Scientist: Which surface does this nanobody cover on its target, pyridoxamine 5'-phosphate oxidase from Microlunatus endophyticus?

The target sequence is: MIRGYRPLSAVLSIVGVMPLSIHEREQFLAEPIWYDYEPGGVAWVLSRPESRKAKLISEAGRFTLLVRRATPTTRYVSIEGPVIDFGPSTEDEVRRMARRYLPRDAVEPYVDFARREHRIRMRPEHWLSSDLG

The starting nanobody is: QVQLQESGGGLVQPGGSLRLSCAASGSISSRNVMGWYRQTPGNQRELVATITSEGATRYADSLKGRFTISRENAENTVYLQMNSLKPEDTAIYYCKYIAFSGRTGSVSYWGQGTQVTVSS

Predicted structure:
């Protein structure tokens, strides 16, 4: 492989309202996250269902992934769309994501660690790309 | 920056028992897996057992039932109880710590190893 690398994490971005108290507020979250694509252009991520990001995604029903490619040139692609599936992951799904981001010897330890992750699938509806050179 | 200190190895007769300990110190992540691997001369390190920060365990198939891994999260320490030891269990036992990060993937650390020798 001429340019062996692991994909950079995406930046997850969500704006939603969380009914946490009588003082409900619009919530914004931006954080790094691992992502992958399935055939047909569906993007997907993993998250614990009790996490803040999973709660916001559930409430909003949509999210944005900002994907950055550093080589051969820096390029950003923003994809946004509705959640089309949100449920318990399988070991194979966790393993596939782990292989994308982790060295071989860390994959099975990660599968064991991440047993309670949920798979969240999104169909991109909006795209924005730029090339920063 | 994680340092691992192994202890508990030594010489034991067949059928005997040993308990290995590995204490992790430094910048300990809540998202980690700790475990034990062993190595005999001329061979690659092989899995013995792992335990996640939430308590999920995995064992090499041939060792399940004789070895038990456990951990004490308050002390960031993992233990390997080895019972019914056989000469083929003779090896250097290494502790491994893996932390996972959404930004960087994983960071791994190895201990220096502790010798276990099973001989009559």
């Amino acid at each position: 492989m001429i340019r062996g690398y692991r994909p950079l994490s995406a930046v997850l971005s969500i704006v939603g309202v969380m009914p946490l108290s009588i003082h409900e507020r619009e919530q914004f979250l931006a954080e790094p996250i691992w992502y992958d694509y399935e055939p047909g252009g569906v993007a997907w991520v993993l998250s614990r269902p009790e996490s803040r990001k999973a709660k916001l995604i559930s409430e909003a029903g949509r999210f944005t992934l900002l994907v950055r490619r550093a080589t051969p040139t820096t390029r950003y692609v923003s994809i946004e769309g509705p959640v089309i599936d949100f449920g318990p992951s399988t070991e194979d799904e966790v393993r596939r994501m782990a292989r994308r981001y982790l060295p071989r010897d860390a994959v099975e330890p990660y599968v064991d660690f991440a047993r309670r992750e949920h798979r969240i699938r999104m169909r991109p509806e909006h795209w924005l790309s730029s090339d920063l050179g | 920056q994680v340092q691992l200190q192994e202890s508990g190895g030594g010489l034991v007769q067949p059928g005997g028992s040993l308990r290995l300990s590995c204490a992790a110190s430094g910048s300990i992540s809540s998202r980690n897996v700790m475990g034990w691997y062993r190595q005999t001369p001329g061979n690659q390190r092989e899995l013995v057992a792992t335990i996640t920060s939430e308590g999920a365990t995995r064992y090499a198939d041939s060792l399940k039932g004789r070895f038990t891994i456990s951990r004490e999260n308050a002390e960031n320490t993992v233990y390997l109880q080895m019972n019914s030891l056989k000469p083929e269990d003779t090896a250097i036992y290494y502790c491994k710590y893996i932390a996972f990060s959404g930004r960087t993937g994983s960071v791994s650390y190895w201990g220096q190893g502790t010798q276990v020798t099973v001989s009559s």

Colleague: It covers a helical stretch and nearby loop and strand residues. The target's L102, P109, Y110 and F113 form a hydrophobic patch, bordered by acidic D105, E108 and D112, with P32 and W34 to one side. Numbering is sequential along each chain, without an antibody scheme. All the structures and binding effects here are computed predictions, not measurements.

Scientist: Does the mutation S53R gain or lose affinity relative to the starting design?

Colleague: It gains predicted affinity and becomes the parent, the design that further mutations build on. The contacts don't explain why. In CDR2, S53 grazes the target's F113, whereas the arginine finds no lasting partner. The binder's T52 also stops packing on F113, and its R58 on D112.

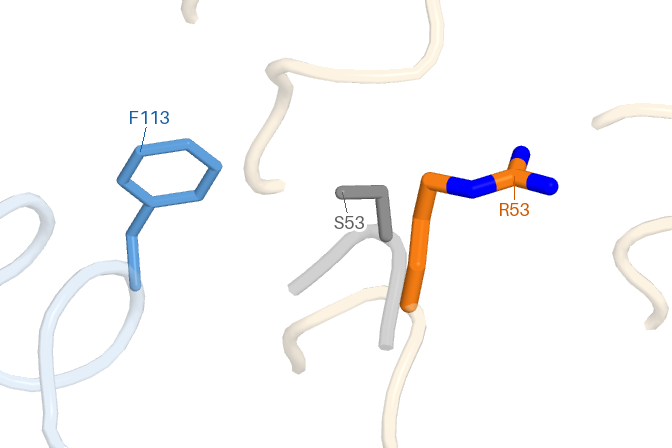
S53R near the target's F113, with the old side chain in gray, the new one in orange and target residues in blue. Each close-up shows one of several predicted models, with close polar atoms joined by dashes; a bond that most other predictions lack is treated as absent in the text.

Scientist: Would you expect F100K to help the binder engage the target?

Colleague: No, it should hinder engagement severely. F100 in CDR3 rests against the target's L102, P109, Y110 and F113, and with lysine no reliable pose emerges. Presumably the hydrophobic patch needs that broad ring, and burying a charge there is costly.

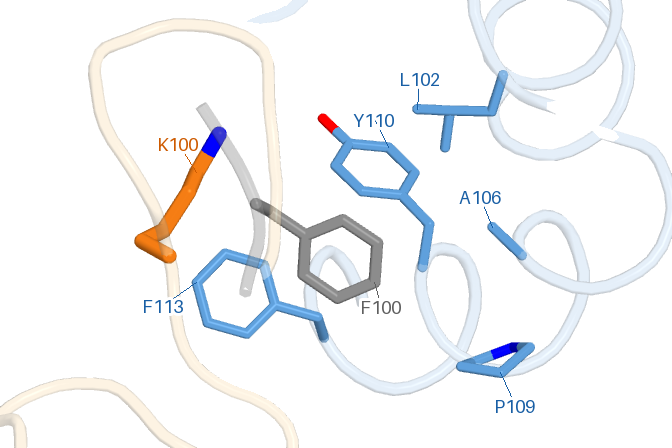
F100K with the target's L102, P109, Y110 and F113.

Scientist: Say whether T52I, R58F and S106Y together raise binding.

Colleague: They don't; they lower predicted binding sharply, leaving the pose uncertain. In the parent, T52 lies against the target's D112, R58 forms salt bridges with E108 and D112, and CDR3's S106 skims L102, P103 and A106. Putting hydrophobic side chains against acids is a plausible cause, but no single mutation can be blamed.

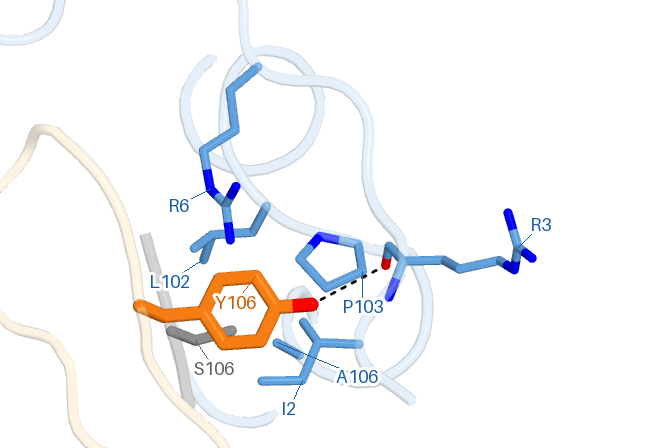
S106Y with target residues including L102, P103 and A106.

Scientist: Could R31M, E54F and R58N cost the binder some grip?

Colleague: Yes, the modelled grip loosens greatly, and the binder has no dependable placement. R31 in CDR1 normally leans on the target's F113, E54 in CDR2 pairs with R48 and R116, and R58 with E108 and D112. Removing all these charges at once may strip away too much electrostatic support.

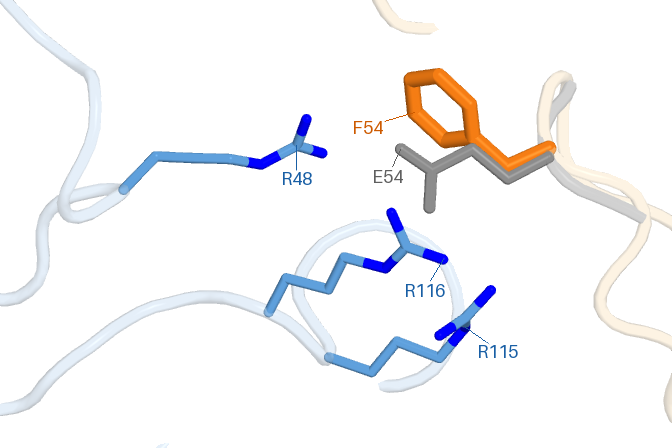
E54F overlaid on the parent's pose, with the target's R48, R115 and R116.

Scientist: Quick check on E54G, F100Y and S106T: gain, loss or wash?

Colleague: A large predicted loss. Glycine gives up the salt bridges to the target's R48 and R116. Y100 stays on the patch and hydrogen-bonds to the backbone of A106 but leaves P109, while T106 settles against L102. Elsewhere, the binder's Y37 reaches D105 and its T52 moves from D112 to P109, but I98 loses P109 and G102 loses its bond to S9. The interface seems to shift, and the new contacts evidently don't compensate.

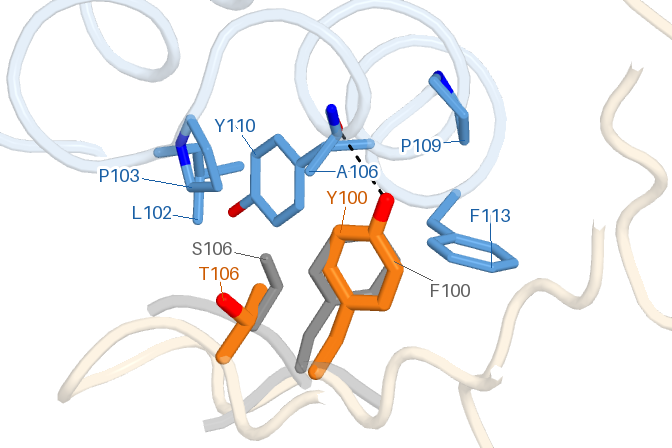
F100Y and S106T with the target's L102, A106, P109, Y110 and F113.

Scientist: Would V33I, K96L and G105S be worth keeping for binding?

Colleague: No, predicted binding declines steeply, with no trustworthy pose. The parent's V33 in CDR1 sits against the target's P109 and F113. In CDR3, K96 forms a salt bridge with D105, and G105 lightly brushes W34, Y101 and L102. Leucine cannot replace that bridge, and the other mutations add bulk, so either charge loss or crowding could be responsible.

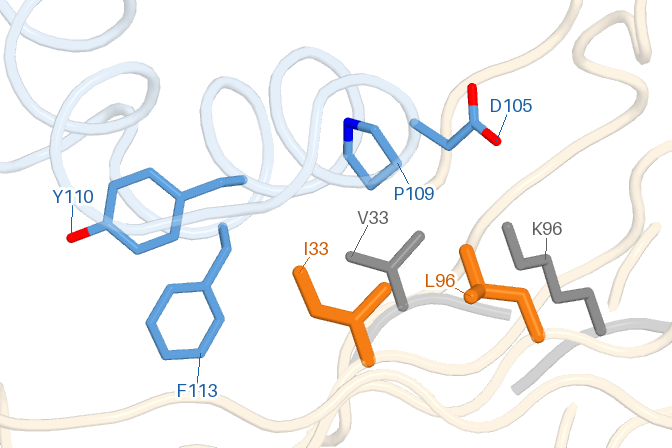
V33I and K96L with the target's D105, P109, Y110 and F113.

Scientist: Does I98R gain or lose affinity against the parent?

Colleague: It loses a great deal of predicted affinity. I98 in CDR3 packs against the target's P109, and the arginine version cannot be placed with confidence. As with F100K, a long charged side chain seems ill suited to this nonpolar surface.

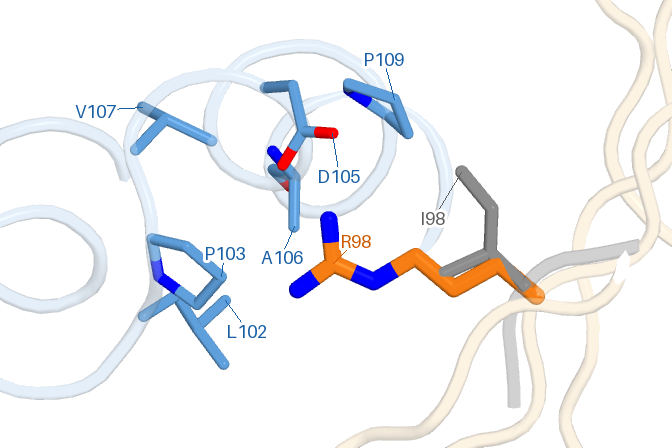
I98R overlaid on the parent's pose, with target residues including D105, A106 and P109.

Scientist: Would you expect R31M alone to help engagement?

Colleague: No, it should hinder it. Methionine lies against the target's F113 just as arginine does, so the contacts show no clear cause. Arginine may offer a cation-pi attraction to the ring, or a useful charge near the acidic helix.

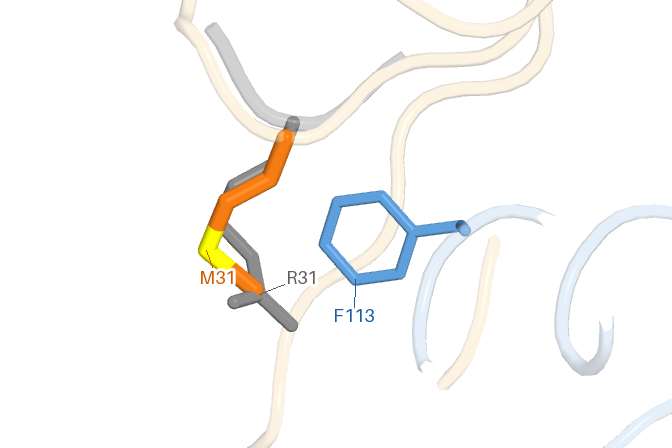
R31M beside the target's F113.

Scientist: Say whether N32K raises binding.

Colleague: It doesn't; it lowers it in the prediction. Both side chains make only glancing contact with the target's F113, which leaves the drop unexplained. Asparagine might help shape CDR1.

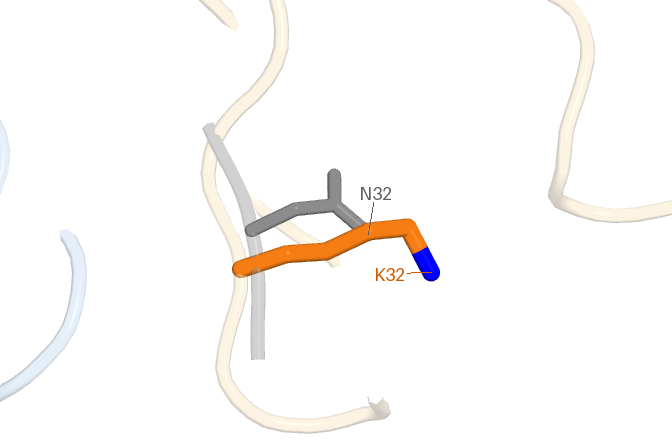
N32K, with no target residue close enough to be drawn.

Scientist: Could G102S cost some grip?

Colleague: No, the computed grip tightens, and this design becomes the parent. This CDR3 position keeps its backbone hydrogen bonds to the target's S9 and W34, and serine adds packing against P32. That contact probably helps, and replacing flexible glycine may also steady the loop.

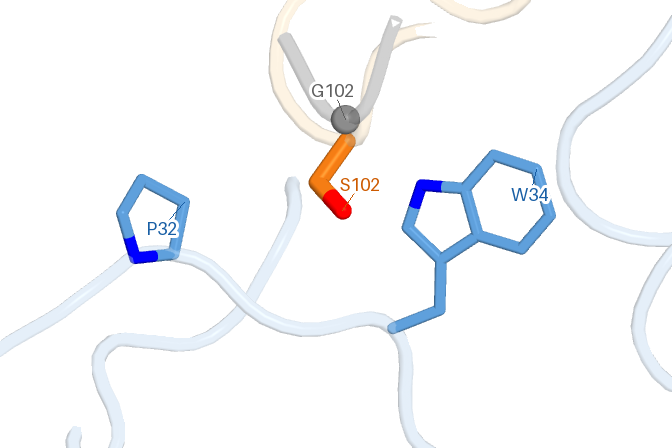
G102S with the target's P32 and W34.

Scientist: What about R53S, E54R and S102P: gain, loss or wash?

Colleague: A predicted gain, so all three carry forward. Position 53 returns to serine and grazes the target's F113 again, and T52 regains its packing there. R54 gives up glutamate's salt bridges to R48 and R116 for one with E117. It also hydrogen-bonds to the F113 backbone and packs against F113 and R48, despite sharing R48's charge. P102 preserves serine's contacts with S9, W34 and P32 and may stiffen the loop. Position 54 changes most, but the credit belongs to the set.

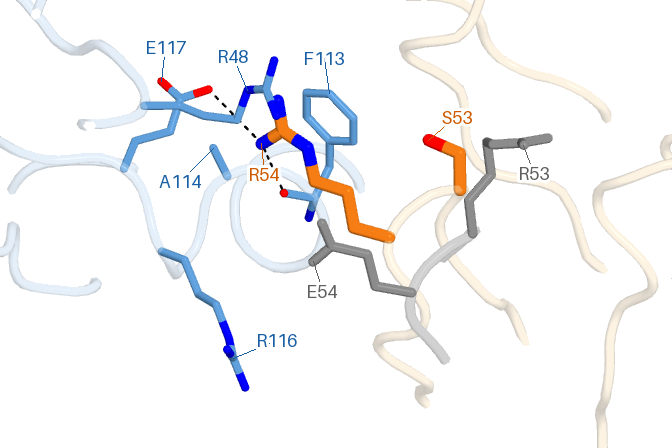
E54R and R53S with the target's R48, F113, R116 and E117.

Scientist: Would T104R be worth keeping?

Colleague: Not especially; predicted binding barely changes, so the parent stays. T104 in CDR3 has no persistent partner, and arginine only brushes the target's R6. The position seems peripheral.

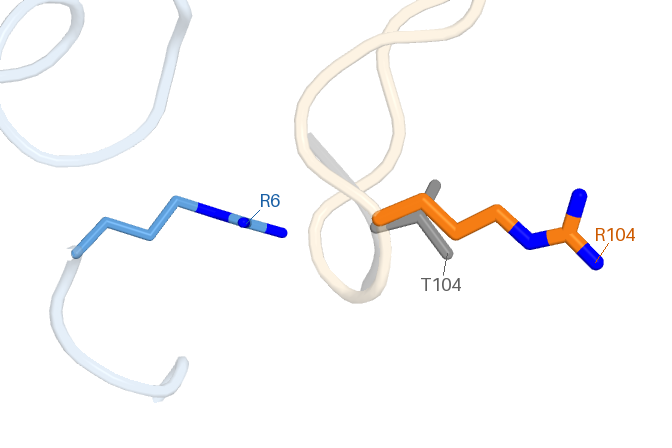
T104R near the target's R6.

Scientist: Does S106Y by itself gain or lose affinity?

Colleague: Neither, by the prediction, and it isn't kept. Tyrosine turns serine's light touch on the target's L102, P103 and A106 into real packing. Meanwhile the binder's P102 gains packing on I33 and W34 but loses its backbone bond to W34, so the effects may cancel. This also suggests that T52I or R58F drove the earlier loss involving S106Y, though the parent differed.

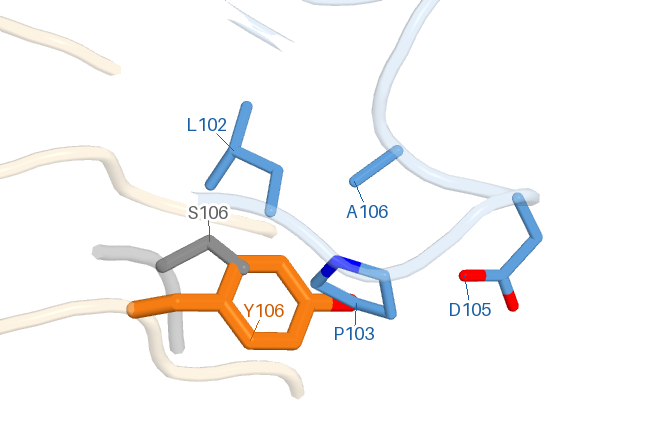
S106Y with the target's L102, P103, D105 and A106.

Scientist: Would you expect V33A, S101D and V107A to help engagement?

Colleague: No, modelled engagement seems unaffected, and the parent stands. Alanine at 33 retains only a faint contact with the target's P109. In CDR3, position 101 still just skims W34, and 107 still has no stable partner. The binder's I98 picks up A106, and its P102 again trades the W34 bond for packing on I33 and W34. Mostly these mutations fall where little contact is at stake.

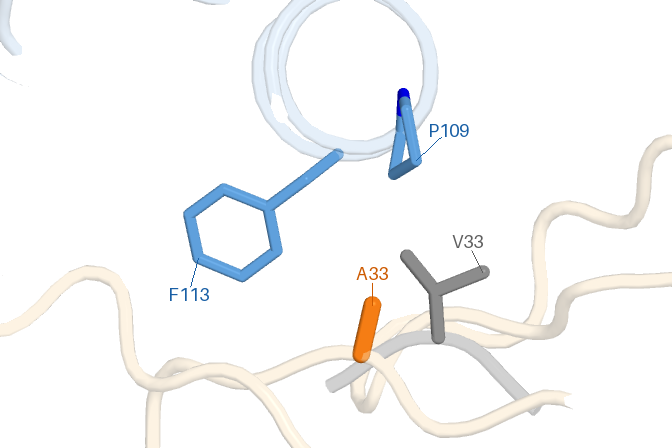
V33A with the target's P109 and F113.

Scientist: Say whether R31L, P102E and R103D raise binding.

Colleague: They don't; predicted binding falls a long way, although most contacts survive. L31 still meets the target's F113, and D103 in CDR3 still meets P32. E102 keeps the backbone bonds to S9 and W34 while its packing moves from P32 to I33 and W34. The binder becomes much more negative, which may suit this partly acidic site poorly. R31M already suggests a price for losing that arginine.

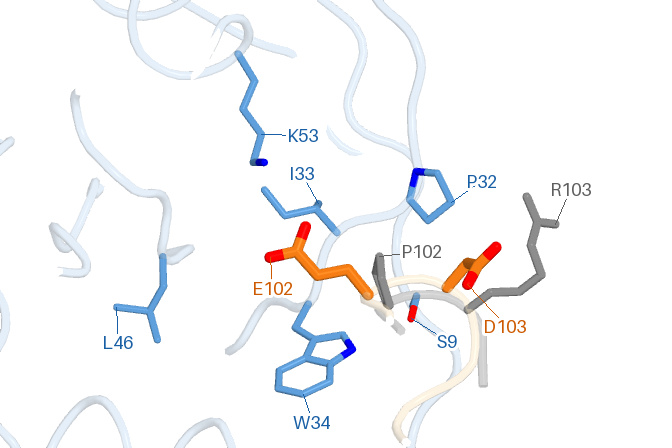
P102E and R103D with target residues including S9, P32, I33 and W34.

Scientist: Could R31L, R58Y and F100Y cost some grip?

Colleague: Yes, the predicted grip loosens drastically, and no convincing pose remains. These mutations replace R31 on the target's F113, remove R58's salt bridges to E108 and D112, and add a hydroxyl to the ring on the hydrophobic patch. Any of them could contribute.

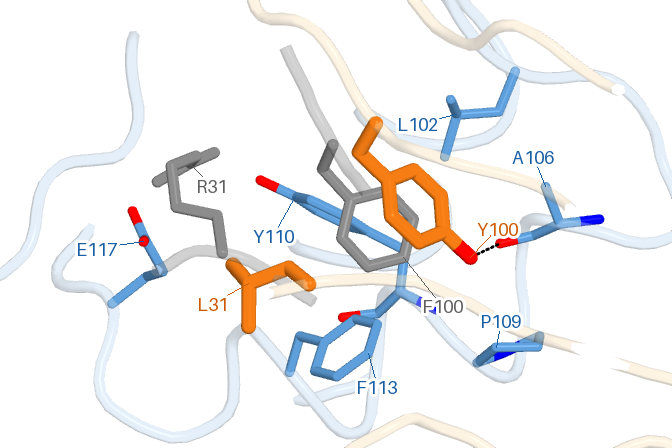
F100Y and R31L with target residues including L102, P109, Y110 and F113.

Scientist: Which design comes out best overall?

Colleague: The one made with R53S, E54R and S102P. Its net changes from the start are just E54R and G102P, yet its predicted binding is far better and its interface is confidently modelled.

Its sequence is: QVQLQESGGGLVQPGGSLRLSCAASGSISSRNVMGWYRQTPGNQRELVATITSRGATRYADSLKGRFTISRENAENTVYLQMNSLKPEDTAIYYCKYIAFSPRTGSVSYWGQGTQVTVSS

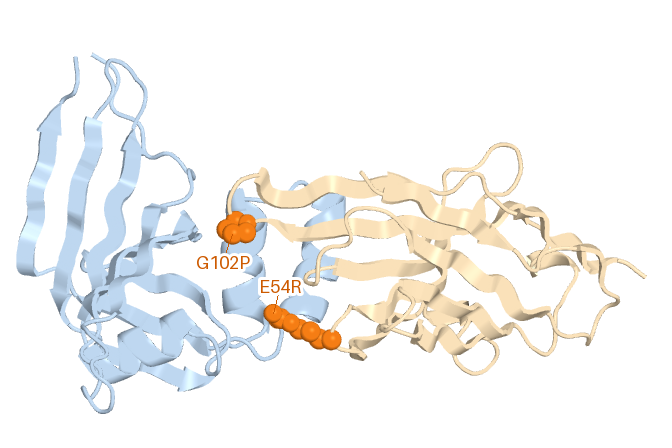
The whole final complex, with the target in pale blue, the binder in pale orange and the side chains that differ from the start as orange spheres.

Scientist: So what does this target want from a binder?

Colleague: The predictions favor a hydrophobic center, with the binder's F100 on the target's L102, P109, Y110 and F113, and I98 on P109. Around it they favor positive side chains: R31 against F113, K96 with D105, R58 with E108 and D112, and R54 reaching E117. The evidence for those last three comes only from combined mutations. At the binder's position 102, they favor serine or proline, which packs on P32 while the backbone bonds to S9 and W34.

They disfavor positive charge at 98 or 100, lysine at 32 and replacing R31, and every combination that removes K96 or R58, introduces Y100 or makes both 102 and 103 acidic fares badly. Extra bulk at 104 or 106 brings no predicted benefit.